# A Three-Helix Binder on a PepSY Domain, Residue by Residue

The target is a PepSY domain-containing protein from an unclassified *Paenibacillus*. The site poses a mixed chemical problem. Much of it is greasy: Met49, Leu50, Ile74, Leu76, Val77, Ile80, Phe92 and Tyr94 offer nonpolar surface. Set among them are two acids, Asp75 and Glu89, and the polar Asn47. A binder must therefore cover the nonpolar patch while giving the charged and polar groups suitable partners.

The structures and outcomes below all come from a computer model; they are plausible predictions that no experiment has checked.

Target sequence: MTLKTKIFMLAKGRLVQFDAVNYFRYYKQDFPLRPKLSPEEAAHKLNKMLQISGAPVLEVKDGDLVYAIPVKGIDLVRKIYINAINGDEEGFDYVT

Starting binder sequence: SEAARFEAFQTIFVIARNNPKSEESKRLYGRFLNIGEELLKSKSKIMRMIVQMQIDIIKKLMQ

Predicted complex (target, then binder):
């Protein structure tokens, strides 16, 4: 069975895509999938200088449940990661 | 303001990354580093991480 399946789930009553690949590979049943922020609340946590370019995707990253939020307007930066539990900025993804 | 500094920093970053040996990039290098140092004091963790990455890239391209 492939672990690259994207599925839909609810985050505070909002339908959101969840990229389950890291969840199934590393964290399985011991990691609660219970976001405390909606995707809209997570997007509100972004620095206002960032422009959202796509829908937030829920995923597990480095032991955290995060929203991966596609962005544009910063050279080389593709996504910002916002913690789905507390709204902290957890990092970014970039392409050199 | 921090927003204005970040915008200026991004503008210089694009110029320098695309033309690292140009006279324009050489003239702007000092200002780029000075603005970067100020932005590294930001309360935003993601701001500091992005700015540090961009400084590291430009230092390698222009050394």
């Amino acid at each position: 069975m492939t672990l690259k399946t994207k599925i839909f789930m609810l985050a505070k009553g909002r339908l959101v895509q969840f990229d389950a690949v890291n969840y199934f590979r590393y964290y399985k049943q011991d990691f609660p999938l219970r976001p405390k922020l909606s995707p809209e609340e997570a997007a509100h946590k972004l620095n206002k200088m960032l422009q959202i370019s796509g829908a937030p995707v829920l995923e597990v990253k480095d032991g955290d449940l995060v929203y991966a939020i596609p962005v544009k307007g910063i050279d080389l930066v593709r996504k910002i990661y916002i913690n789905a539990i507390n709204g902290d900025e957890e990092g970014f993804d970039y392409v050199t | 303001s921090e927003a204005a500094r970040f915008e200026a920093f991004q503008t210089i970053f694009v110029i320098a990354r695309n033309n690292p040996k140009s006279e324009e990039s050489k003239r702007l290098y000092g200002r780029f580093l000075n603005i970067g140092e100020e932005l590294l004091k930001s309360k935003s963790k993601i701001m500091r991480m992005i700015v540090q990455m961009q400084i590291d890239i430009i230092k390698k391209l222009m050394q």

The binder has 63 residues. In the starting model, its helix 1 places Phe6 on the target's Met49 and Ile74, Phe13 on Asp75 and Leu76, and Arg17 in a salt bridge with Asp75. Its helix 3 lays Ile46, Met49, Ile50 and Met53 along the nonpolar surface around Phe92. Each step below is compared with the working design, meaning the best design so far.

## 1. M49Q

The first swap, M49Q, came out level by the score, and the working design kept Met49. This helix 3 residue had packed against the target's Gly91 and Phe92; Gln49 only grazed both. The model seems to tolerate a polar side chain here, perhaps because glutamine is still long enough to reach the same surface.

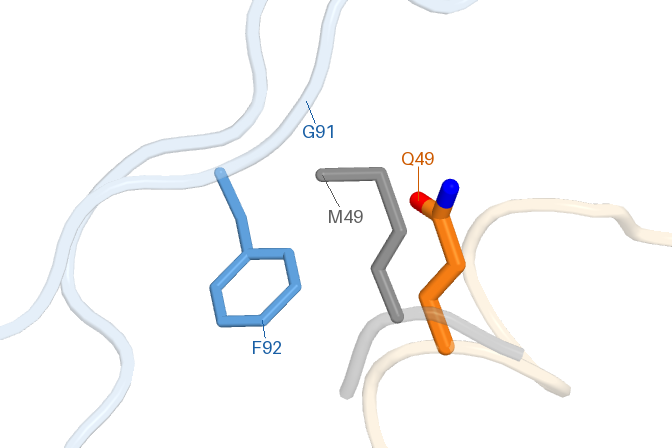
M49Q beside the target's Gly91 and Phe92, with the old side chain in gray, the new one in orange and the target residues in blue. Only one of the repeated predictions is pictured each time, with dashes for its possible hydrogen bonds; the description keeps to bonds found in a majority of the models.

## 2. A3V/M53I

Together, A3V and M53I were inferior by the score, so neither was kept. Ala3, on helix 1, had rested on the target's Met49, while Met53, on helix 3, had covered Phe92 and Tyr94. The model gave no trustworthy placement for the new pair, so their contacts cannot be read, and the loss cannot be assigned to either one.

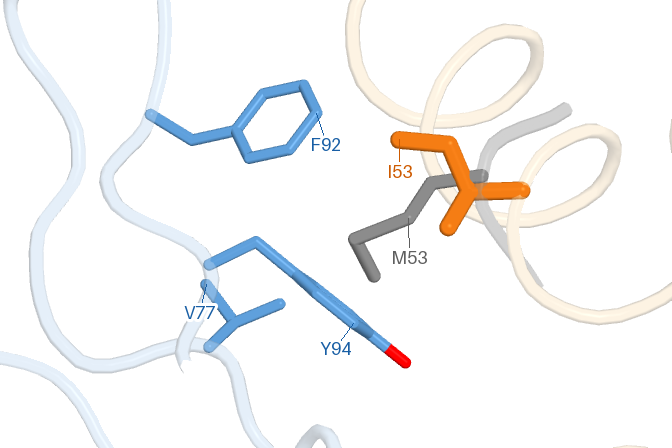
M53I near the target's Val77, Phe92 and Tyr94.

## 3. Q54K

Q54K, a single swap, was inferior by the score and was dropped. Gln54 sits on helix 3, where it made only light contact with the target's Ile74 and Asp75. A lysine near an aspartate might look promising on charge alone, but the prediction went the other way. With no reliable placement for Lys54, the contacts don't say why.

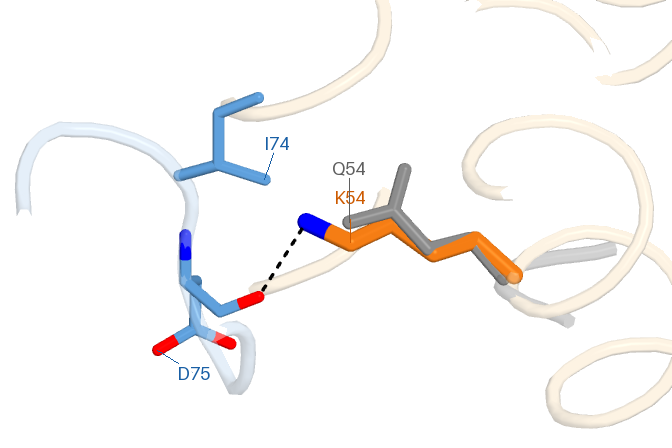
Q54K near the target's Ile74 and Asp75.

## 4. Q10L/I46Y

Q10L with I46Y was far inferior by the score, and the working design stayed put. Gln10 had only brushed Ile74 and Asp75. Ile46 was much more engaged: it packed on the target's Ile80, Glu89, Gly91 and Phe92, and its backbone hydrogen-bonded to Glu89. Tyrosine is much bulkier than isoleucine and may not fit that spot, though the leucine at 10 could share the blame.

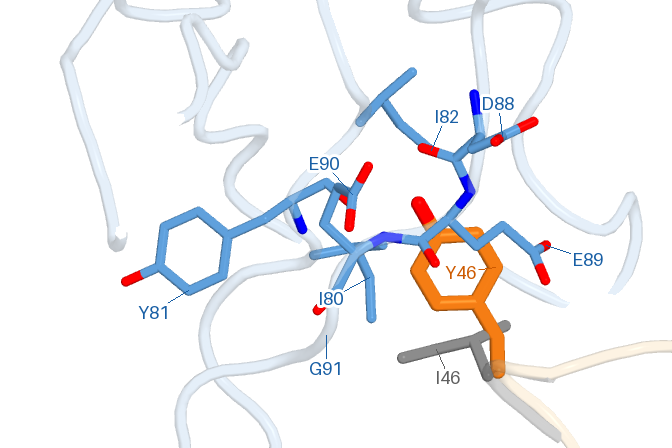
I46Y, laid onto the earlier design's pose, near the target's Ile80, Glu89 and Gly91.

## 5. S42N

S42N was superior by the score and entered the working design. Residue 42 lies in the loop before helix 3, where serine had made no steady contact with the target. Asn42 hydrogen-bonded to the target's Asn47. Ser44 and Met47 also came to pack on Asn47, and Gln10 on Ile74, while Ala3 lost its contact with Met49. Since this swap was made alone, the gain belongs to it; a polar side chain meeting a polar partner is the likely reason.

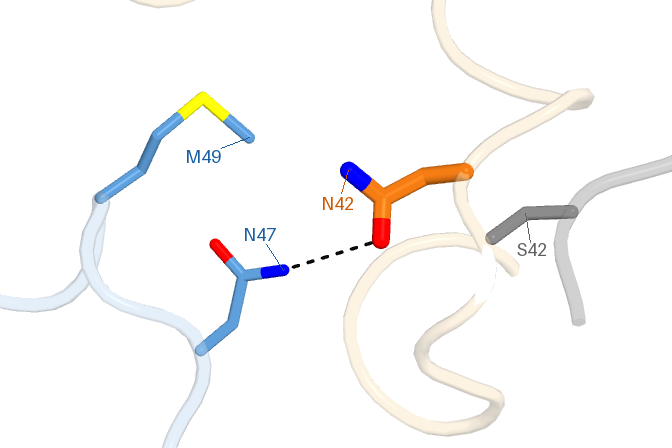
S42N near the target's Asn47 and Met49.

## 6. N42S/I46L

N42S, which restored the original serine, was joined by I46L, and the pair was far inferior by the score. The working design kept Asn42 and Ile46. Serine 42 had shown no steady contact in the starting model, so losing the hydrogen bond to the target's Asn47 may be part of the cost. Leu46 has the same size as isoleucine but a different shape, and its share of the loss can't be separated.

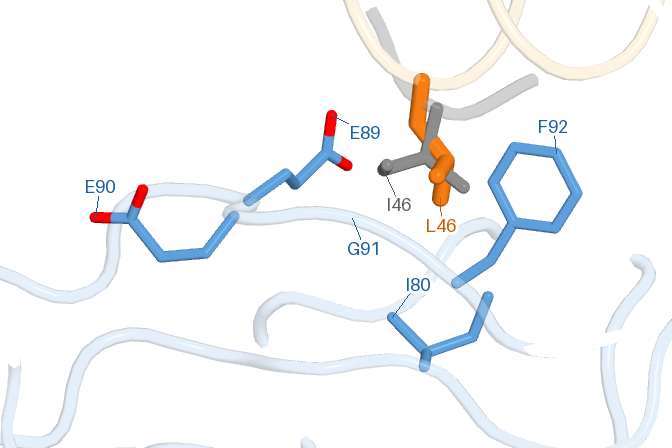
I46L near the target's Ile80, Glu89, Gly91 and Phe92.

## 7. M47L/I50W

M47L and I50W together were far inferior by the score and were not carried forward. Both positions are on helix 3. Met47 had packed on the target's Asn47, Met49 and Leu50, and Ile50 on Ile74, Val77 and Phe92. Tryptophan is far larger than isoleucine, so crowding is a reasonable suspicion, but the new arrangement was too uncertain to confirm it.

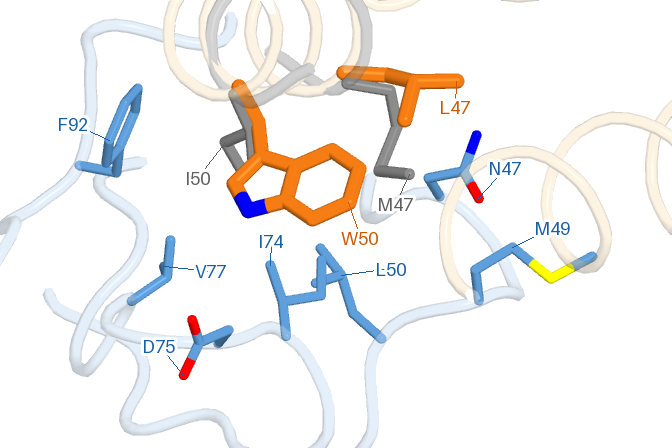
I50W and M47L near the target's Asn47, Met49, Leu50, Ile74, Val77 and Phe92.

## 8. R17M

R17M, on its own, was inferior by the score, and Arg17 stayed. From helix 1, this arginine formed a salt bridge with the target's Asp75 and packed on Leu76. Met17 kept only a faint touch on Leu76. Methionine has no charge to offer an aspartate, which probably accounts for the drop.

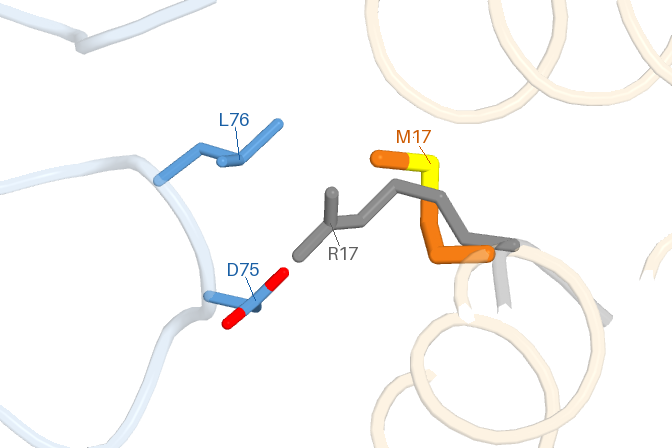
R17M near the target's Asp75 and Leu76.

## 9. R17V/S44I/I46M

The triple swap R17V, S44I and I46M was far inferior by the score and was set aside. It removed the arginine that paired with the target's Asp75, and it replaced Ser44, a loop residue that packed on Asn47 and hydrogen-bonded to Glu89. It also changed Ile46, which packed on Ile80, Glu89 and Gly91. Valine and isoleucine cannot supply the lost polar interactions, a likely handicap, but the three effects can't be untangled.

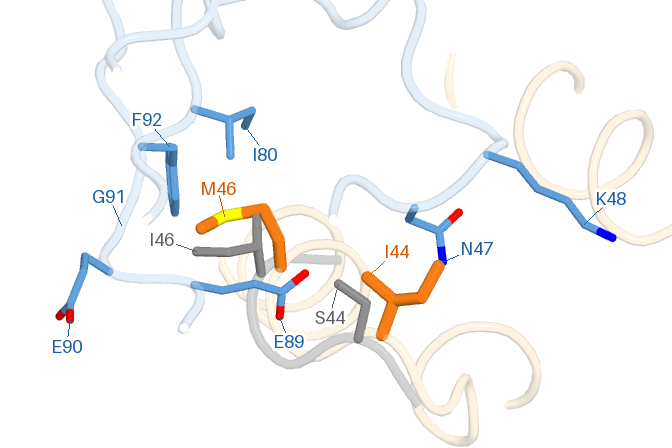
I46M and S44I, laid onto the earlier design's pose, near the target's Asn47, Ile80, Glu89 and Gly91.

## 10. Q10S/N42S/I57V

Q10S, N42S and I57V, taken together, were far inferior by the score; the working design was unchanged. Gln10 had packed on the target's Ile74, Asn42 had hydrogen-bonded to Asn47, and Ile57 had just reached Leu76. All three replacements are smaller, so reduced reach is a plausible theme, although no dependable contacts were modelled for them.

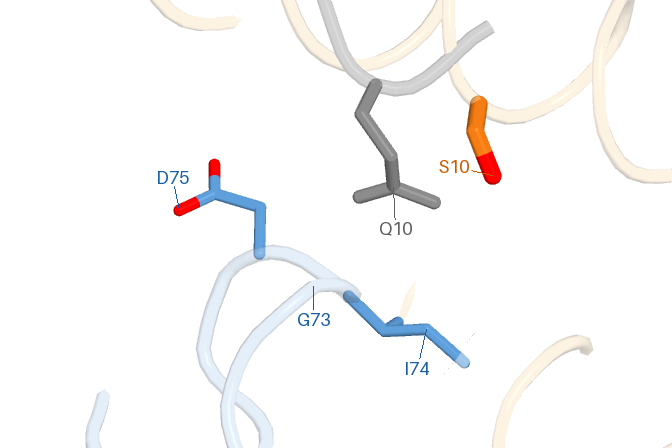
Q10S near the target's Gly73, Ile74 and Asp75.

## 11. F13V/M53F

F13V with M53F was superior by the score, and both swaps were carried forward. On helix 1, Val13 kept the contact with the target's Asp75 but gave up Leu76. On helix 3, Phe53 held on to Phe92 and Tyr94 and added Leu76 and Val77. Gln10's side chain also gained a hydrogen bond to the backbone of Asp75. The broad aromatic ring at 53 probably helped cover this nonpolar surface, but the pair was tested only as a pair.

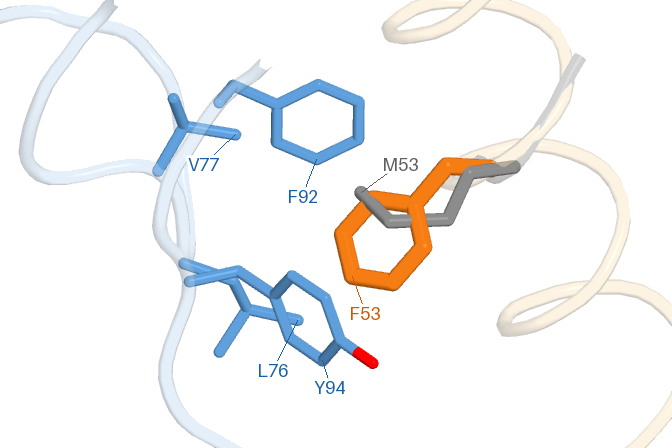
M53F near the target's Leu76, Val77, Phe92 and Tyr94.

## 12. A3S/R17K

A3S and R17K were inferior by the score, so Ala3 and Arg17 remained. Little in the contacts predicts this. Ser3 touched the target's Met49 as lightly as alanine had, Lys17 kept the salt bridge with Asp75 and the packing on Leu76, and Ile57 even gained contact with Leu76. The model's contacts leave the result unexplained.

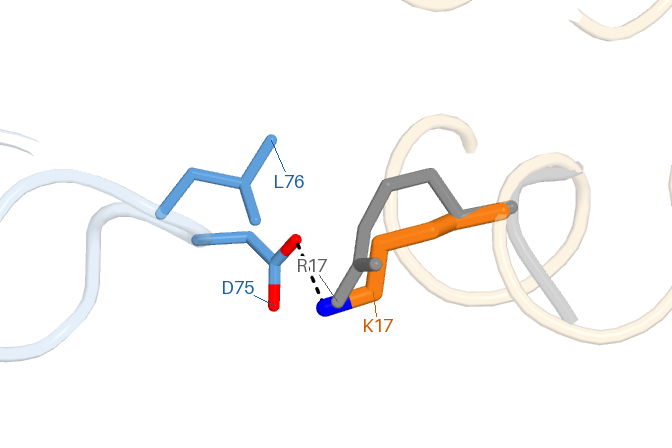
R17K near the target's Asp75 and Leu76.

## 13. V13F/I46T/M49Q

V13F, which brought back the original phenylalanine, came with I46T and M49Q; the trio was superior by the score and became the working design. Phe13 regained the target's Leu76 while keeping Asp75. Thr46 gave up Gly91 and Phe92, but its side chain added a hydrogen bond to Glu89 beside the one from its backbone. Gln49 still packed on Phe92. Threonine's hydroxyl suits an acidic neighbor, yet credit must be shared among all three.

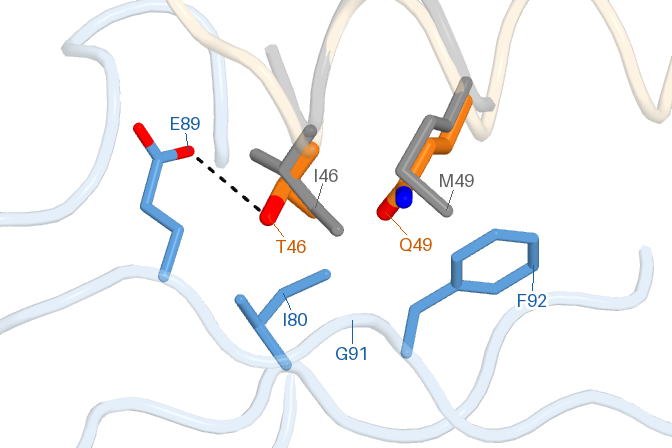
I46T and M49Q near the target's Ile80, Glu89, Gly91 and Phe92.

## 14. T46I/I50A

T46I, a return to isoleucine, was paired with I50A, and the result was far inferior by the score. Neither was kept. Ile46 recovered packing on the target's Gly91 but lost the side-chain hydrogen bond to Glu89. Ala50 still met Ile74 and Phe92 but no longer Val77. Alanine's small side chain probably left nonpolar surface poorly covered, though the change at 46 clouds the reading.

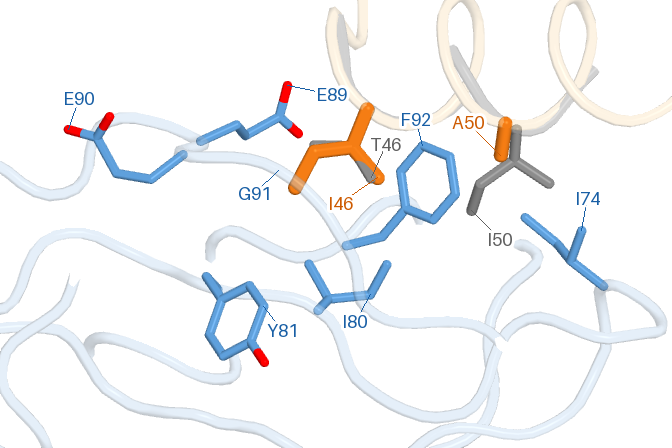
T46I and I50A near the target's Ile74, Ile80, Glu89, Gly91 and Phe92.

## 15. Q10I/Q54F

Q10I and Q54F together were inferior by the score, and both glutamines stayed. By this point Gln54's side chain hydrogen-bonded to the backbone of the target's Asp75. Phe54 packed on Ile74 and Val77 instead, while Ile10 merely skimmed Gly73 and Ile74, and the neighboring Ile50 lost Ile74. The added greasy surface may not have repaid the lost hydrogen bond, which neither new side chain can form.

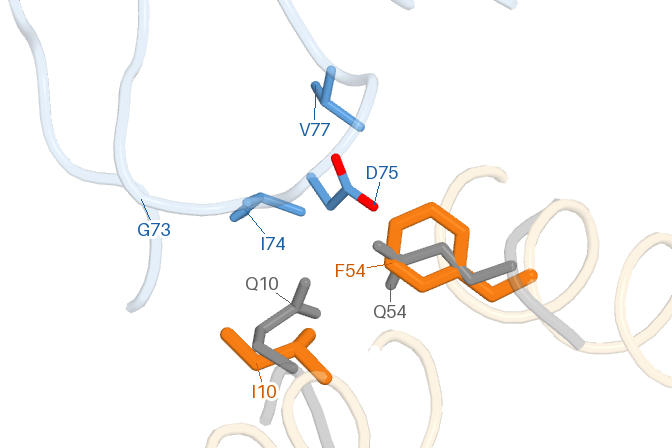
Q54F and Q10I near the target's Gly73, Ile74, Asp75 and Val77.

## 16. F53Y

F53Y, a lone swap, was inferior by the score, leaving Phe53 in place. The two rings met the same target residues: Leu76, Phe92 and Tyr94. The contact list therefore doesn't explain the difference. Tyrosine's extra hydroxyl, polar in largely nonpolar surroundings, is one possible cause.

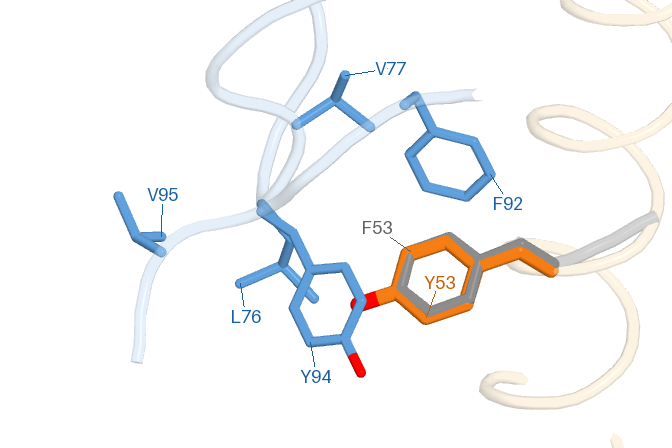
F53Y near the target's Leu76, Phe92 and Tyr94.

## 17. E7K/N42D

E7K with N42D was inferior by the score and went no further. Asp42 kept the hydrogen bond to the target's Asn47, so that contact alone doesn't secure a good result. Glu7 had only skirted Gln51, and Lys7 made no steady contact; Ala3 also lost Met49. Both swaps altered charge, which may matter, but the pair doesn't show which one did the harm.

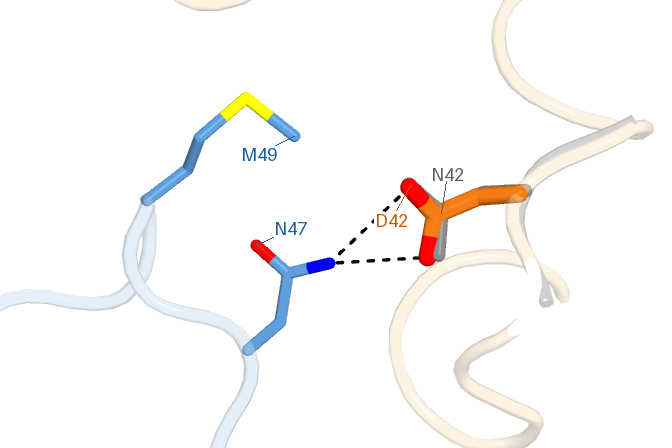
N42D near the target's Asn47 and Met49.

## 18. K45L/T46V

K45L and T46V were superior by the score as a pair, and both joined the working design. Residue 45 had met the target's Glu89 through its backbone, and Leu45 kept that hydrogen bond. Val46 lost both of Thr46's hydrogen bonds to Glu89, but still packed on Ile80 and Glu89 and added Gly91. Valine's nonpolar side chain suits Ile80, a plausible benefit, though the contribution of Leu45 is not isolated.

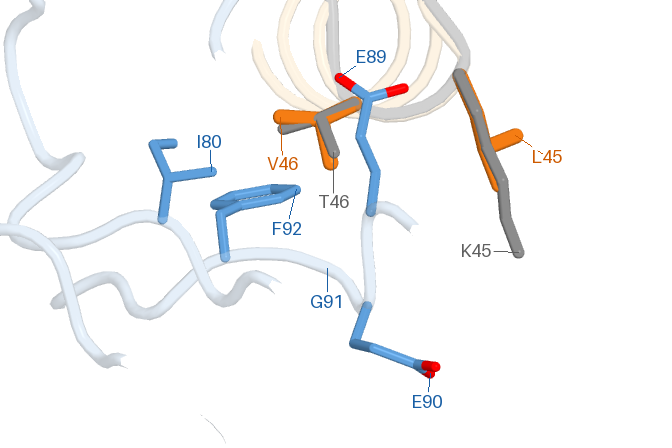
T46V and K45L near the target's Ile80, Glu89, Gly91 and Phe92.

## 19. N42K

N42K, tested alone, was inferior by the score, and Asn42 was retained. Lys42 made no steady contact with the target, so the hydrogen bond to Asn47 disappeared. Ala3 lost Met49 and Ser44 lost Asn47 as well. The longer, charged lysine seems a poor stand-in for asparagine here.

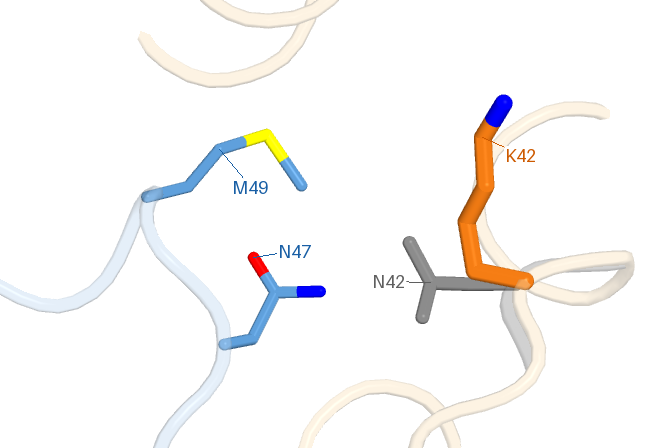
N42K near the target's Asn47 and Met49.

## The best design and what this target wants

The working design after K45L/T46V is the best overall, and it was far superior to the starting design by the score. It differs from the start by S42N, K45L, I46V, M49Q and M53F.

Best binder sequence: SEAARFEAFQTIFVIARNNPKSEESKRLYGRFLNIGEELLKNKSLVMRQIVQFQIDIIKKLMQ

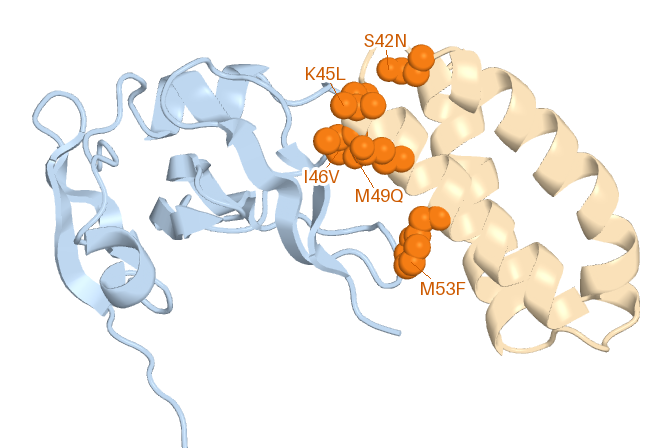
The whole final complex, with the target in pale blue, the binder in pale orange, and the side chains that differ from the start as orange spheres.

The predictions favor a nonpolar core on helix 3 with polar contacts around it. At position 50, isoleucine covers the target's Ile74, Val77 and Phe92; designs with the larger tryptophan or the smaller alanine fared far worse, though always alongside another swap. Position 53 favors phenylalanine against Leu76, Phe92 and Tyr94. Tyrosine alone was inferior there, while the gain on replacing methionine came in company with F13V.

Position 46, against Ile80 and Glu89, appears to want a compact side chain branched close to the backbone. Isoleucine, threonine and valine all served in working designs, whereas tyrosine, leucine and methionine appeared only in far inferior combinations. Position 49 is more forgiving: methionine and glutamine were level when compared directly.

On helix 1, Arg17 answers Asp75. Removing its charge was harmful in the single swap to methionine, and lysine was no safe substitute in the one pair that included it, despite keeping the salt bridge. Phe13 covers Asp75 and Leu76, although valine was also accepted for a time.

In the loop, Asn42 has the clearest support: it helped when introduced alone, and lysine hurt when it replaced it alone. Glutamine is the safer choice at 54, where lysine alone was inferior, and probably at 10, where every replacement came in a losing combination. At 45, the backbone makes the contact with Glu89, so leucine can stand in for lysine without losing it.

What to avoid, then, is a change of size at 50, a bulky or differently branched residue at 46, loss of the positive charge at 17, and lysine at 42 or 54. These are the model's preferences, and only experiment can show whether any of these designs binds.